Side chains at the interface of a minibinder and a MarR family regulator

The surface covered by the binder joined a helical patch, with exposed proline, leucine and serine, to neighbouring strands bearing tyrosines and an isoleucine, with polar loops at the margins. It belonged to a DNA-binding transcriptional regulator of the MarR family from Megamonas. All structures and effects on binding described here came from computation, and none was measured in an experiment.

Target sequence: MLVPDTMRLGQLIYEINKKMIARQNNNLVSLGVTVQQALVIAYLDKSKDKKVTQRMIEIGLNNTNPTVTNIIKSMMSKNLIYKIQDKVDKRKYYLYLTPLGLSIASECAKRMEATDIAAYKNLTEEELKTLRVLLEKVEF

Starting minibinder, 85 residues: PSLAEEFQEIIELLKKGGPEEIAEALARAKKIQEEGRSDPRYLETIERILEALLENGDDMSEELKAQLINNAILGLIYLKKKAEQ

The binder met this surface with its third and fourth helices. Its Arg41, Tyr42 and Thr45 lay against the helical patch, its Arg48, Ile49, Ala52 and Leu68 covered the strands, and its Asn56 and Asn71 sat at the margins. Each variant carried one or two mutations in the binder and was compared with the parent sequence, meaning the best design up to that point.

1. Methionine in place of Arg41, together with serine in place of Gln67, was predicted to diminish binding sharply. Arg41 had rested against target Leu102, whereas Gln67 had only grazed target Met76 and Asn79. The variant could not be placed reliably on the target, and the effects of the two mutations could not be separated.

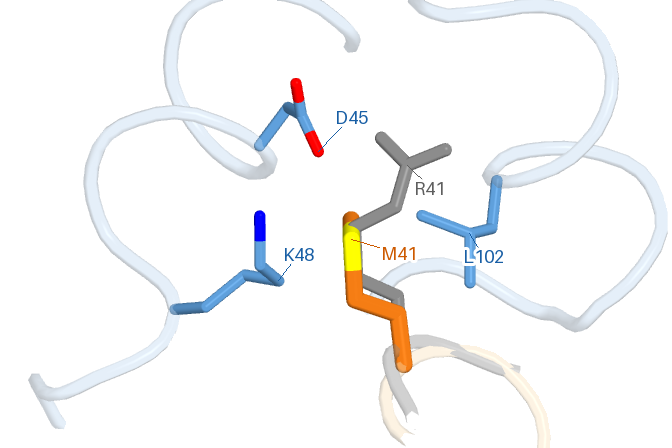
Methionine in place of Arg41, with the old side chain gray, the new one orange, and target Asp45, Lys48 and Leu102 blue. Throughout, dashed lines are the polar contacts of just the one model drawn; only those that persist from model to model count as bonds in the text.

2. With isoleucine in place of Arg48 and valine in place of Gly75, computed binding went far down. Arg48 had lain against target Tyr96, and Gly75 had just reached target Pro99. No dependable arrangement of the complex emerged. Lost reach at position 48 or added bulk at position 75 could have been responsible.

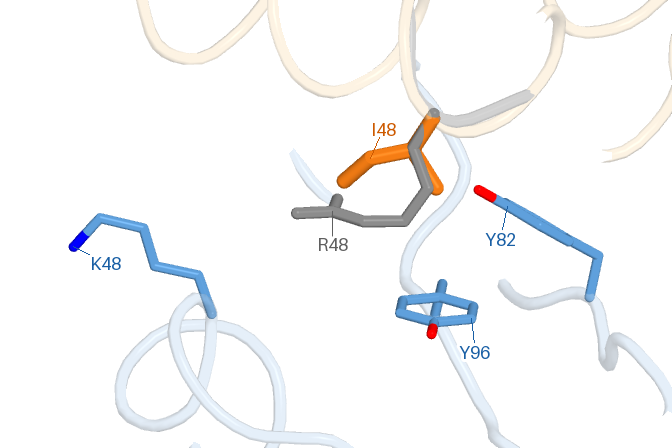
Isoleucine in place of Arg48, overlaid on the parent's pose, with target Lys48, Tyr82 and Tyr96.

3. Asparagine in place of Asp59 was predicted to be tolerated, without a gain, and the parent sequence was kept. Aspartate had brushed target Gln85 and Lys90, and asparagine brushed only the lysine. The negative charge at this peripheral position apparently contributed little.

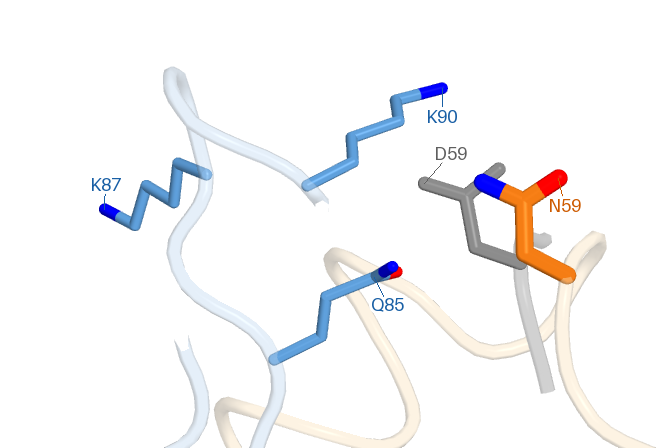
Asparagine in place of Asp59, with target Gln85, Lys87 and Lys90.

4. A variant with isoleucine in place of Arg41 and asparagine in place of Tyr42 scored far below the parent sequence. Tyr42 had covered target Pro99, Leu102 and Ser103 and formed a hydrogen bond to the serine's backbone. A small polar residue plausibly covered this patch poorly, but the neighbouring arginine had changed too, and the modelled complex was too uncertain to interpret.

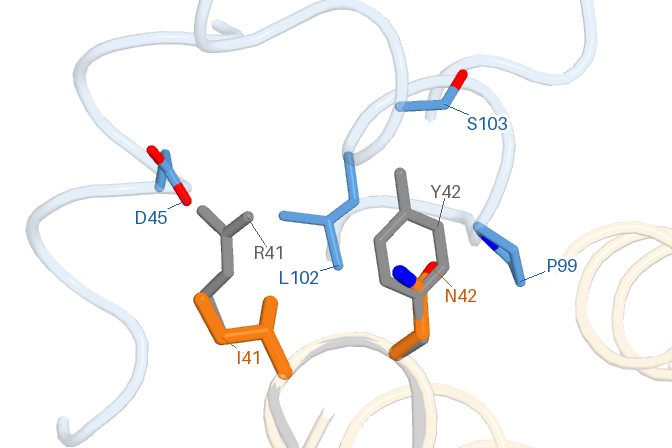
Isoleucine in place of Arg41 and asparagine in place of Tyr42, overlaid on the parent's pose, with target Asp45, Pro99, Leu102 and Ser103.

5. Isoleucine in place of both Arg41 and Ala52 was predicted to be severely damaging. The original residues had touched target Leu102 and Ile84, respectively. With no trustworthy placement of the variant, this result alone could not show whether one mutation or both did the harm.

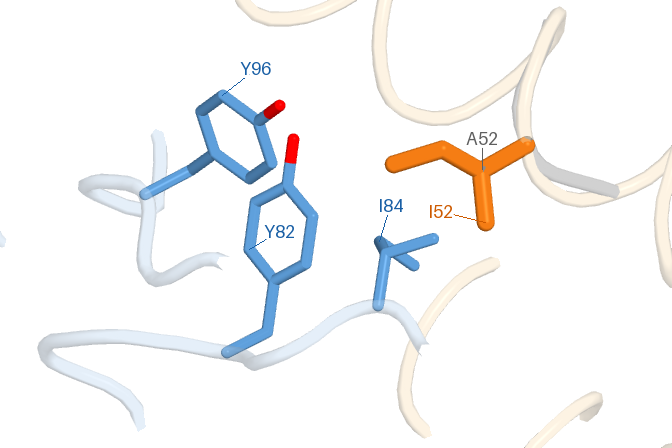
Isoleucine in place of Ala52, overlaid on the parent's pose, with target Tyr82, Ile84 and Tyr96.

6. Lysine in place of Arg41 left computed binding about level and was not adopted. Lysine kept the contact with target Leu102 and formed a salt bridge with target Asp45. It also approached the like charge of target Lys48, while binder Tyr42 lost its hydrogen bond, so gains and losses may have cancelled.

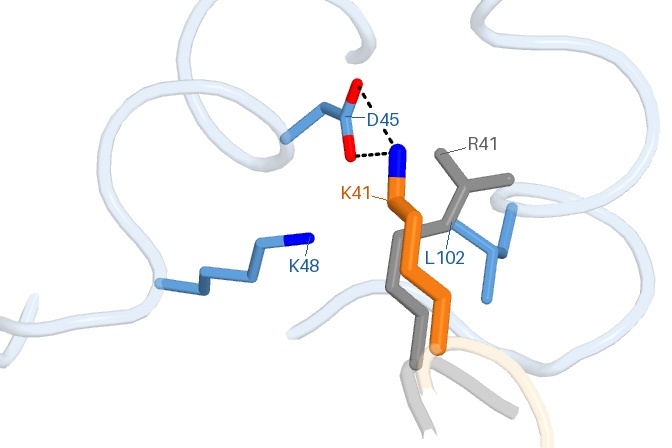
Lysine in place of Arg41, with target Asp45, Lys48 and Leu102.

7. Tyrosine in place of Asp59 was predicted to diminish binding. The ring made only a glancing contact with target Lys90, and elsewhere binder Tyr42 lost its packing against target Pro99. Since asparagine had been tolerated here, a bulky ring shifting the binder seemed a likelier cause than the missing charge.

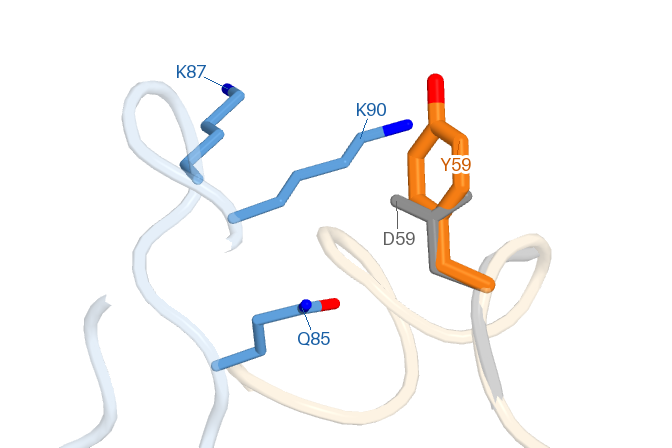
Tyrosine in place of Asp59, with target Gln85, Lys87 and Lys90.

8. Tyrosine in place of Arg41, combined with threonine in place of Tyr42, sent computed binding steeply down. Both original residues had leaned on target Leu102, and the variant found no convincing position on the target. An aromatic ring at 41 evidently could not preserve the interface when the arginine and the ring at 42 were both gone.

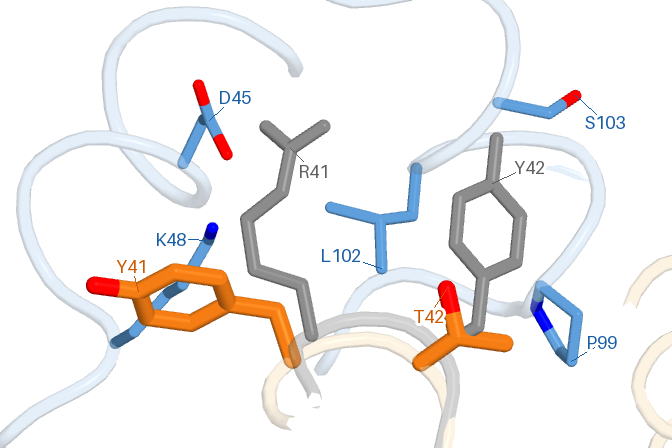
Tyrosine in place of Arg41 and threonine in place of Tyr42, with target Asp45, Lys48, Pro99, Leu102 and Ser103.

9. The variant carrying valine in place of Arg48 and threonine in place of Ile49 scored far below the parent sequence. Arg48 and Ile49 had lain against target Tyr96 and Tyr82, respectively. Both replacements offered less nonpolar surface to these rings, a plausible cause, although the new contacts could not be modelled with confidence.

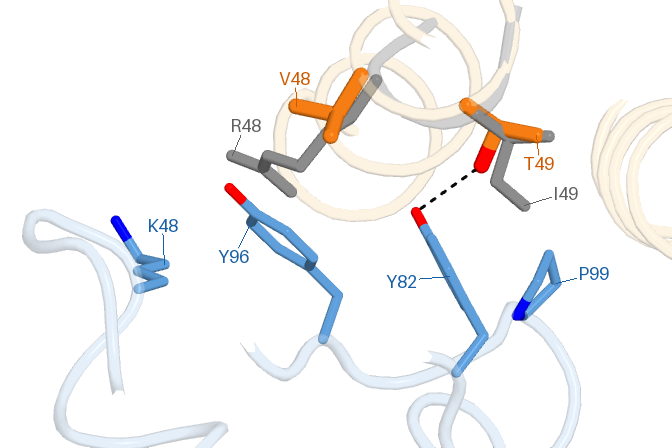
Valine in place of Arg48 and threonine in place of Ile49, with target Lys48, Tyr82, Tyr96 and Pro99.

10. Phenylalanine in place of Tyr42 was predicted to boost binding, and it entered the parent sequence. The ring still covered target Pro99, Leu102 and Ser103, while the hydrogen bond disappeared with the hydroxyl. Nonpolar packing thus seemed to be what mattered here. A hydroxyl gives up contact with water on entering an interface, and a hydrogen bond does not always repay that cost.

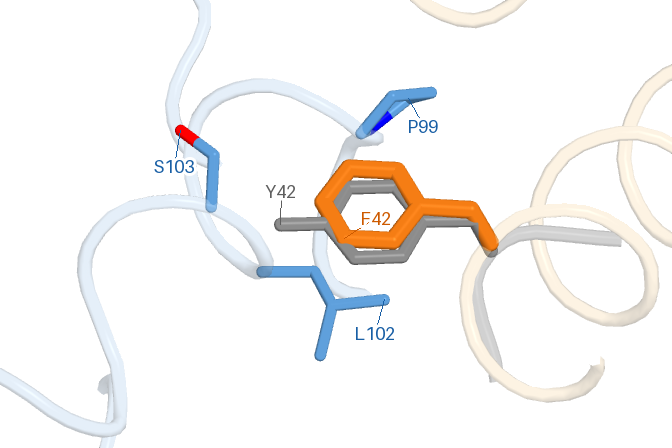
Phenylalanine in place of Tyr42, with target Pro99, Leu102 and Ser103.

11. With glutamine in place of Asn56, computed binding was essentially unchanged. The longer amide preserved the hydrogen bond to the backbone of target Gln85 and also reached target Lys87. That added contact brought no clear benefit, so the parent sequence kept asparagine.

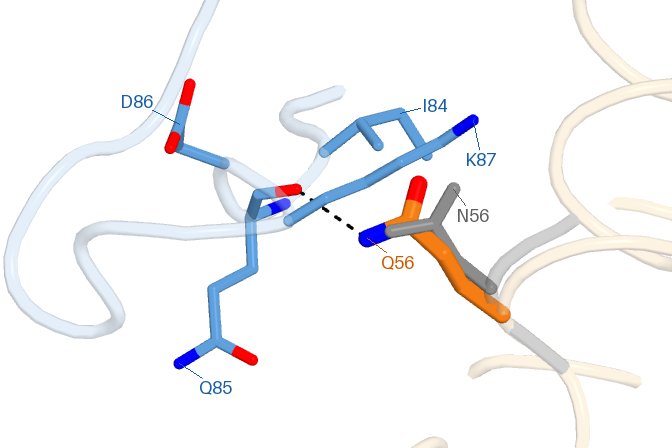
Glutamine in place of Asn56, with target Ile84, Gln85, Asp86 and Lys87.

12. Glutamate in place of Asn56 scored about level with the parent sequence and was set aside. It lost the hydrogen bond to target Gln85 and merely skimmed that residue and target Ile84 and Lys87. The bond therefore appeared dispensable, as is common at an edge where water can substitute.

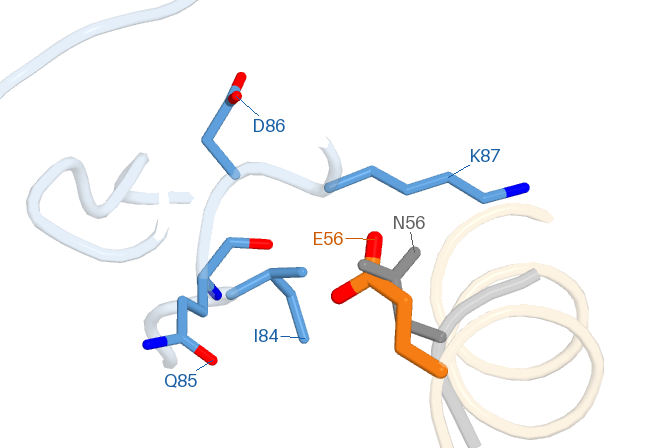
Glutamate in place of Asn56, with target Ile84, Gln85, Asp86 and Lys87.

13. Tryptophan in place of Gly75 was predicted to be highly damaging. Glycine had sat just within reach of target Pro99, and with tryptophan no reliable complex was obtained. There was probably too little room for a large side chain, a reading also consistent with the valine in variant 2.

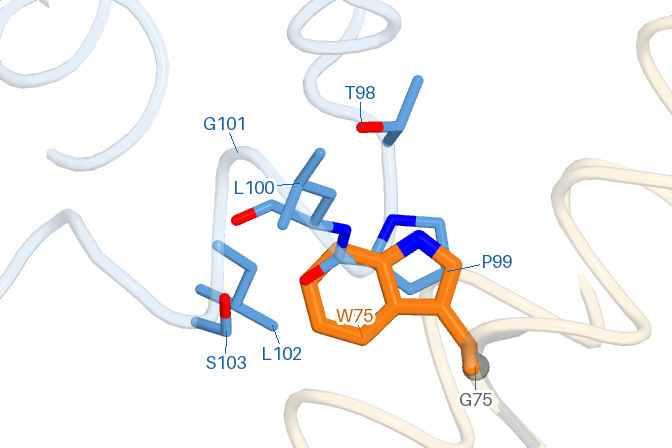
Tryptophan in place of Gly75, overlaid on the parent's pose, with target Thr98 through Ser103.

14. Methionine in place of Ile46 drove computed binding far down. Isoleucine had touched target Pro99 only lightly, and methionine held no consistent contact with the target. So small a contact did not explain so large a loss. Perhaps the branched side chain helped to position the binder's own helices.

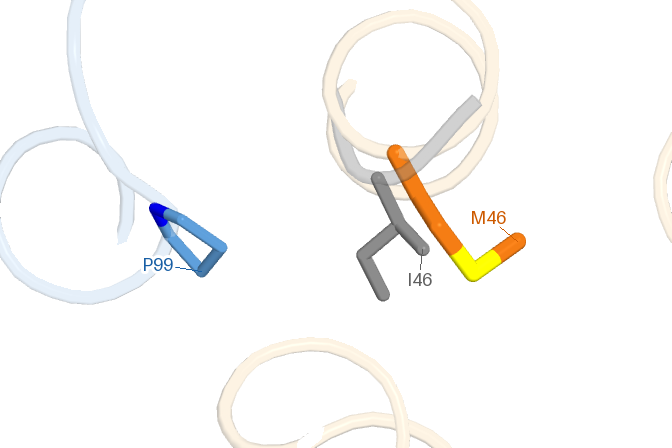
Methionine in place of Ile46, with target Pro99.

15. Threonine in place of Asn71 was predicted to be tolerated but no better, and it was not retained. It stayed against target Thr98 and added a hydrogen bond to target Asn79. Meanwhile binder Thr45 traded its packing on target Thr98 for hydrogen bonds to target Tyr82 and the backbone of target Leu97. These extra polar contacts yielded no net advantage.

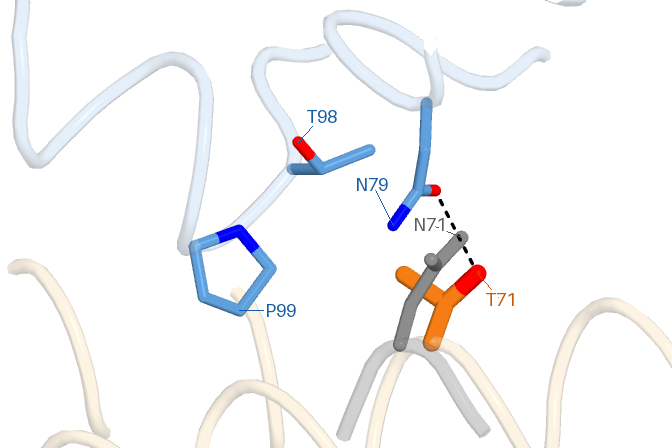
Threonine in place of Asn71, with target Asn79, Thr98 and Pro99.

16. With alanine in place of Thr45, computed binding went up, and the mutation was carried forward. Threonine had pressed against target Thr98 and Pro99, whereas alanine lightly touched target Tyr82, Pro99 and Leu102. Lighter contact did not itself explain the gain. Alanine may have helped by favoring the helix, removing a partly buried hydroxyl or letting the surfaces settle together.

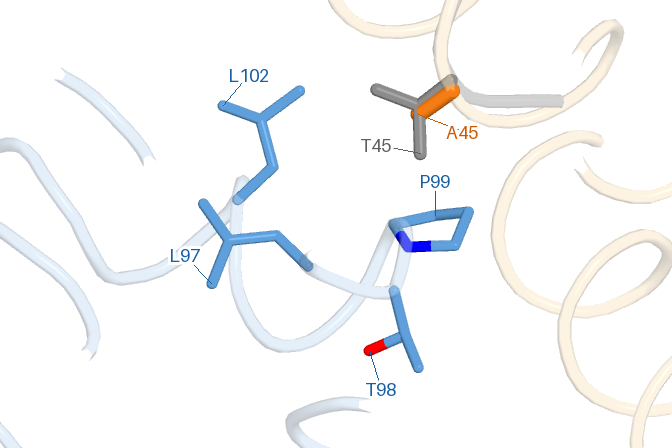
Alanine in place of Thr45, with target Leu97, Thr98, Pro99 and Leu102.

17. Isoleucine in place of Ala52 was predicted to be advantageous and joined the parent sequence. Alanine had reached only target Ile84, while isoleucine also met target Tyr96, probably filling nonpolar space over the strands. Binder Asn71 gained a hydrogen bond to target Asn79, and binder Asn56 lost its bond to target Gln85. The result cast suspicion on the position 41 mutation in variant 5, although the parent sequence had since changed.

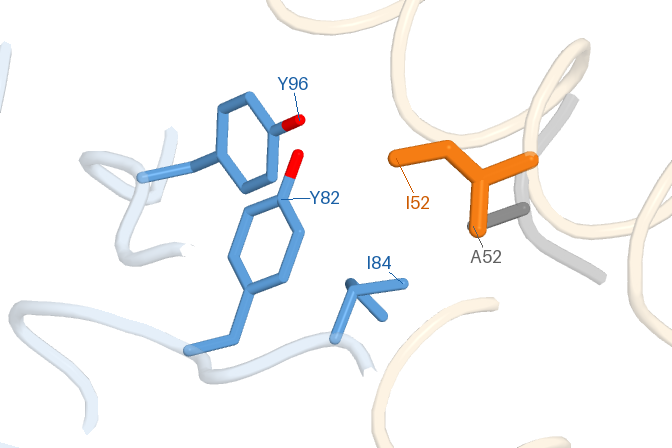
Isoleucine in place of Ala52, with target Tyr82, Ile84 and Tyr96.

18. Isoleucine in place of Phe42, together with glutamine in place of Asn56, scored above the parent sequence, and both were kept. Ile42 held target Leu102 and Ser103 but gave up target Pro99, against which binder Ala45 and Ile46 now settled. Gln56 lay against target Lys87, as asparagine had. Binder Leu74 gained contact with target Asn79, while binder Asn71 lost its hydrogen bond there and binder Ile52 left target Tyr96. Glutamine's earlier neutrality hinted at repacking around position 42, but neither mutation was tested alone in this parent.

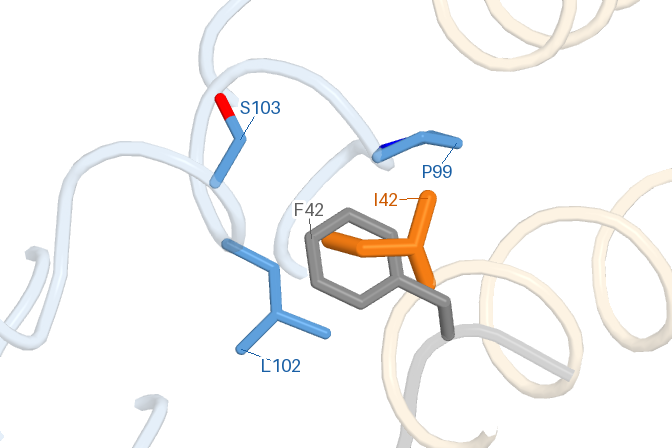
Isoleucine in place of Phe42, with target Pro99, Leu102 and Ser103.

19. Isoleucine in place of Leu68 and tryptophan in place of Gly75 were together predicted to diminish binding greatly. Leu68 had rested on target Tyr82 and Ile84, with Gly75 close to target Pro99, and the variant had no well-defined placement. Tryptophan alone had been enough for such a loss in variant 13, so the effect of isoleucine remained unknown.

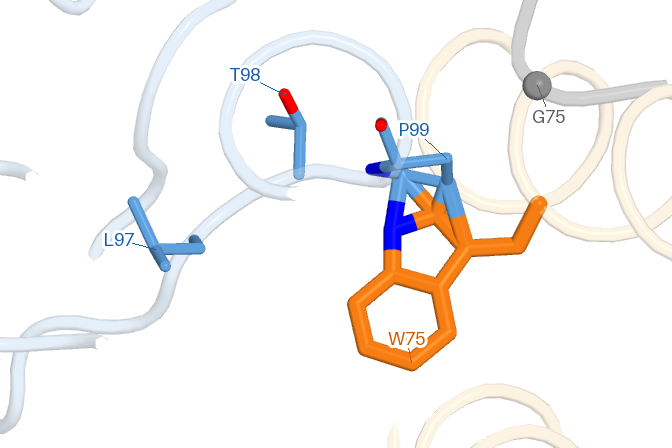
Tryptophan in place of Gly75, with target Leu97, Thr98 and Pro99.

The best design overall was variant 18, which scored far above the starting design and had a confidently predicted interface. It carried isoleucine in place of Tyr42, alanine in place of Thr45, isoleucine in place of Ala52 and glutamine in place of Asn56.

Final sequence: PSLAEEFQEIIELLKKGGPEEIAEALARAKKIQEEGRSDPRILEAIERILEILLEQGDDMSEELKAQLINNAILGLIYLKKKAEQ

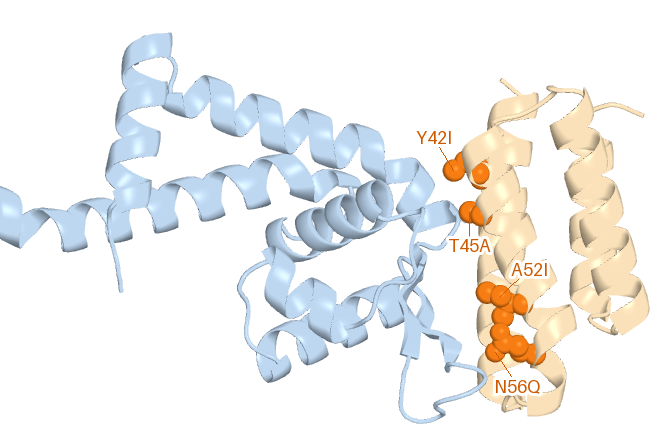
The whole final complex, with the target pale blue, the binder pale orange and the side chains that differ from the start as orange spheres.

The predictions favored a largely nonpolar face on the binder's third helix. Over target Pro99, Leu102 and Ser103, that meant a hydrophobic residue at binder position 42, a small alanine at 45 and isoleucine at 46. Over target Tyr82 and Ile84, it meant isoleucines at 49 and 52, supported by binder Leu68. Long, positively charged side chains flanked this face, with arginine or lysine at 41 against target Leu102 and arginine at 48 against target Tyr96. From the fourth helix, binder Asn71, Leu74 and Tyr78 extended the cover to target Thr98, Asn79, Leu100 and Ser103.

At the rim, the predictions accepted several polar residues at binder position 56 and gave little reward for extra hydrogen bonds. They disfavored tryptophan at 75, methionine at 46 and tyrosine at 59. They also argued against uncharged residues at 41, small polar ones at 42 and shorter ones at 48 and 49, although that evidence came only from paired mutations.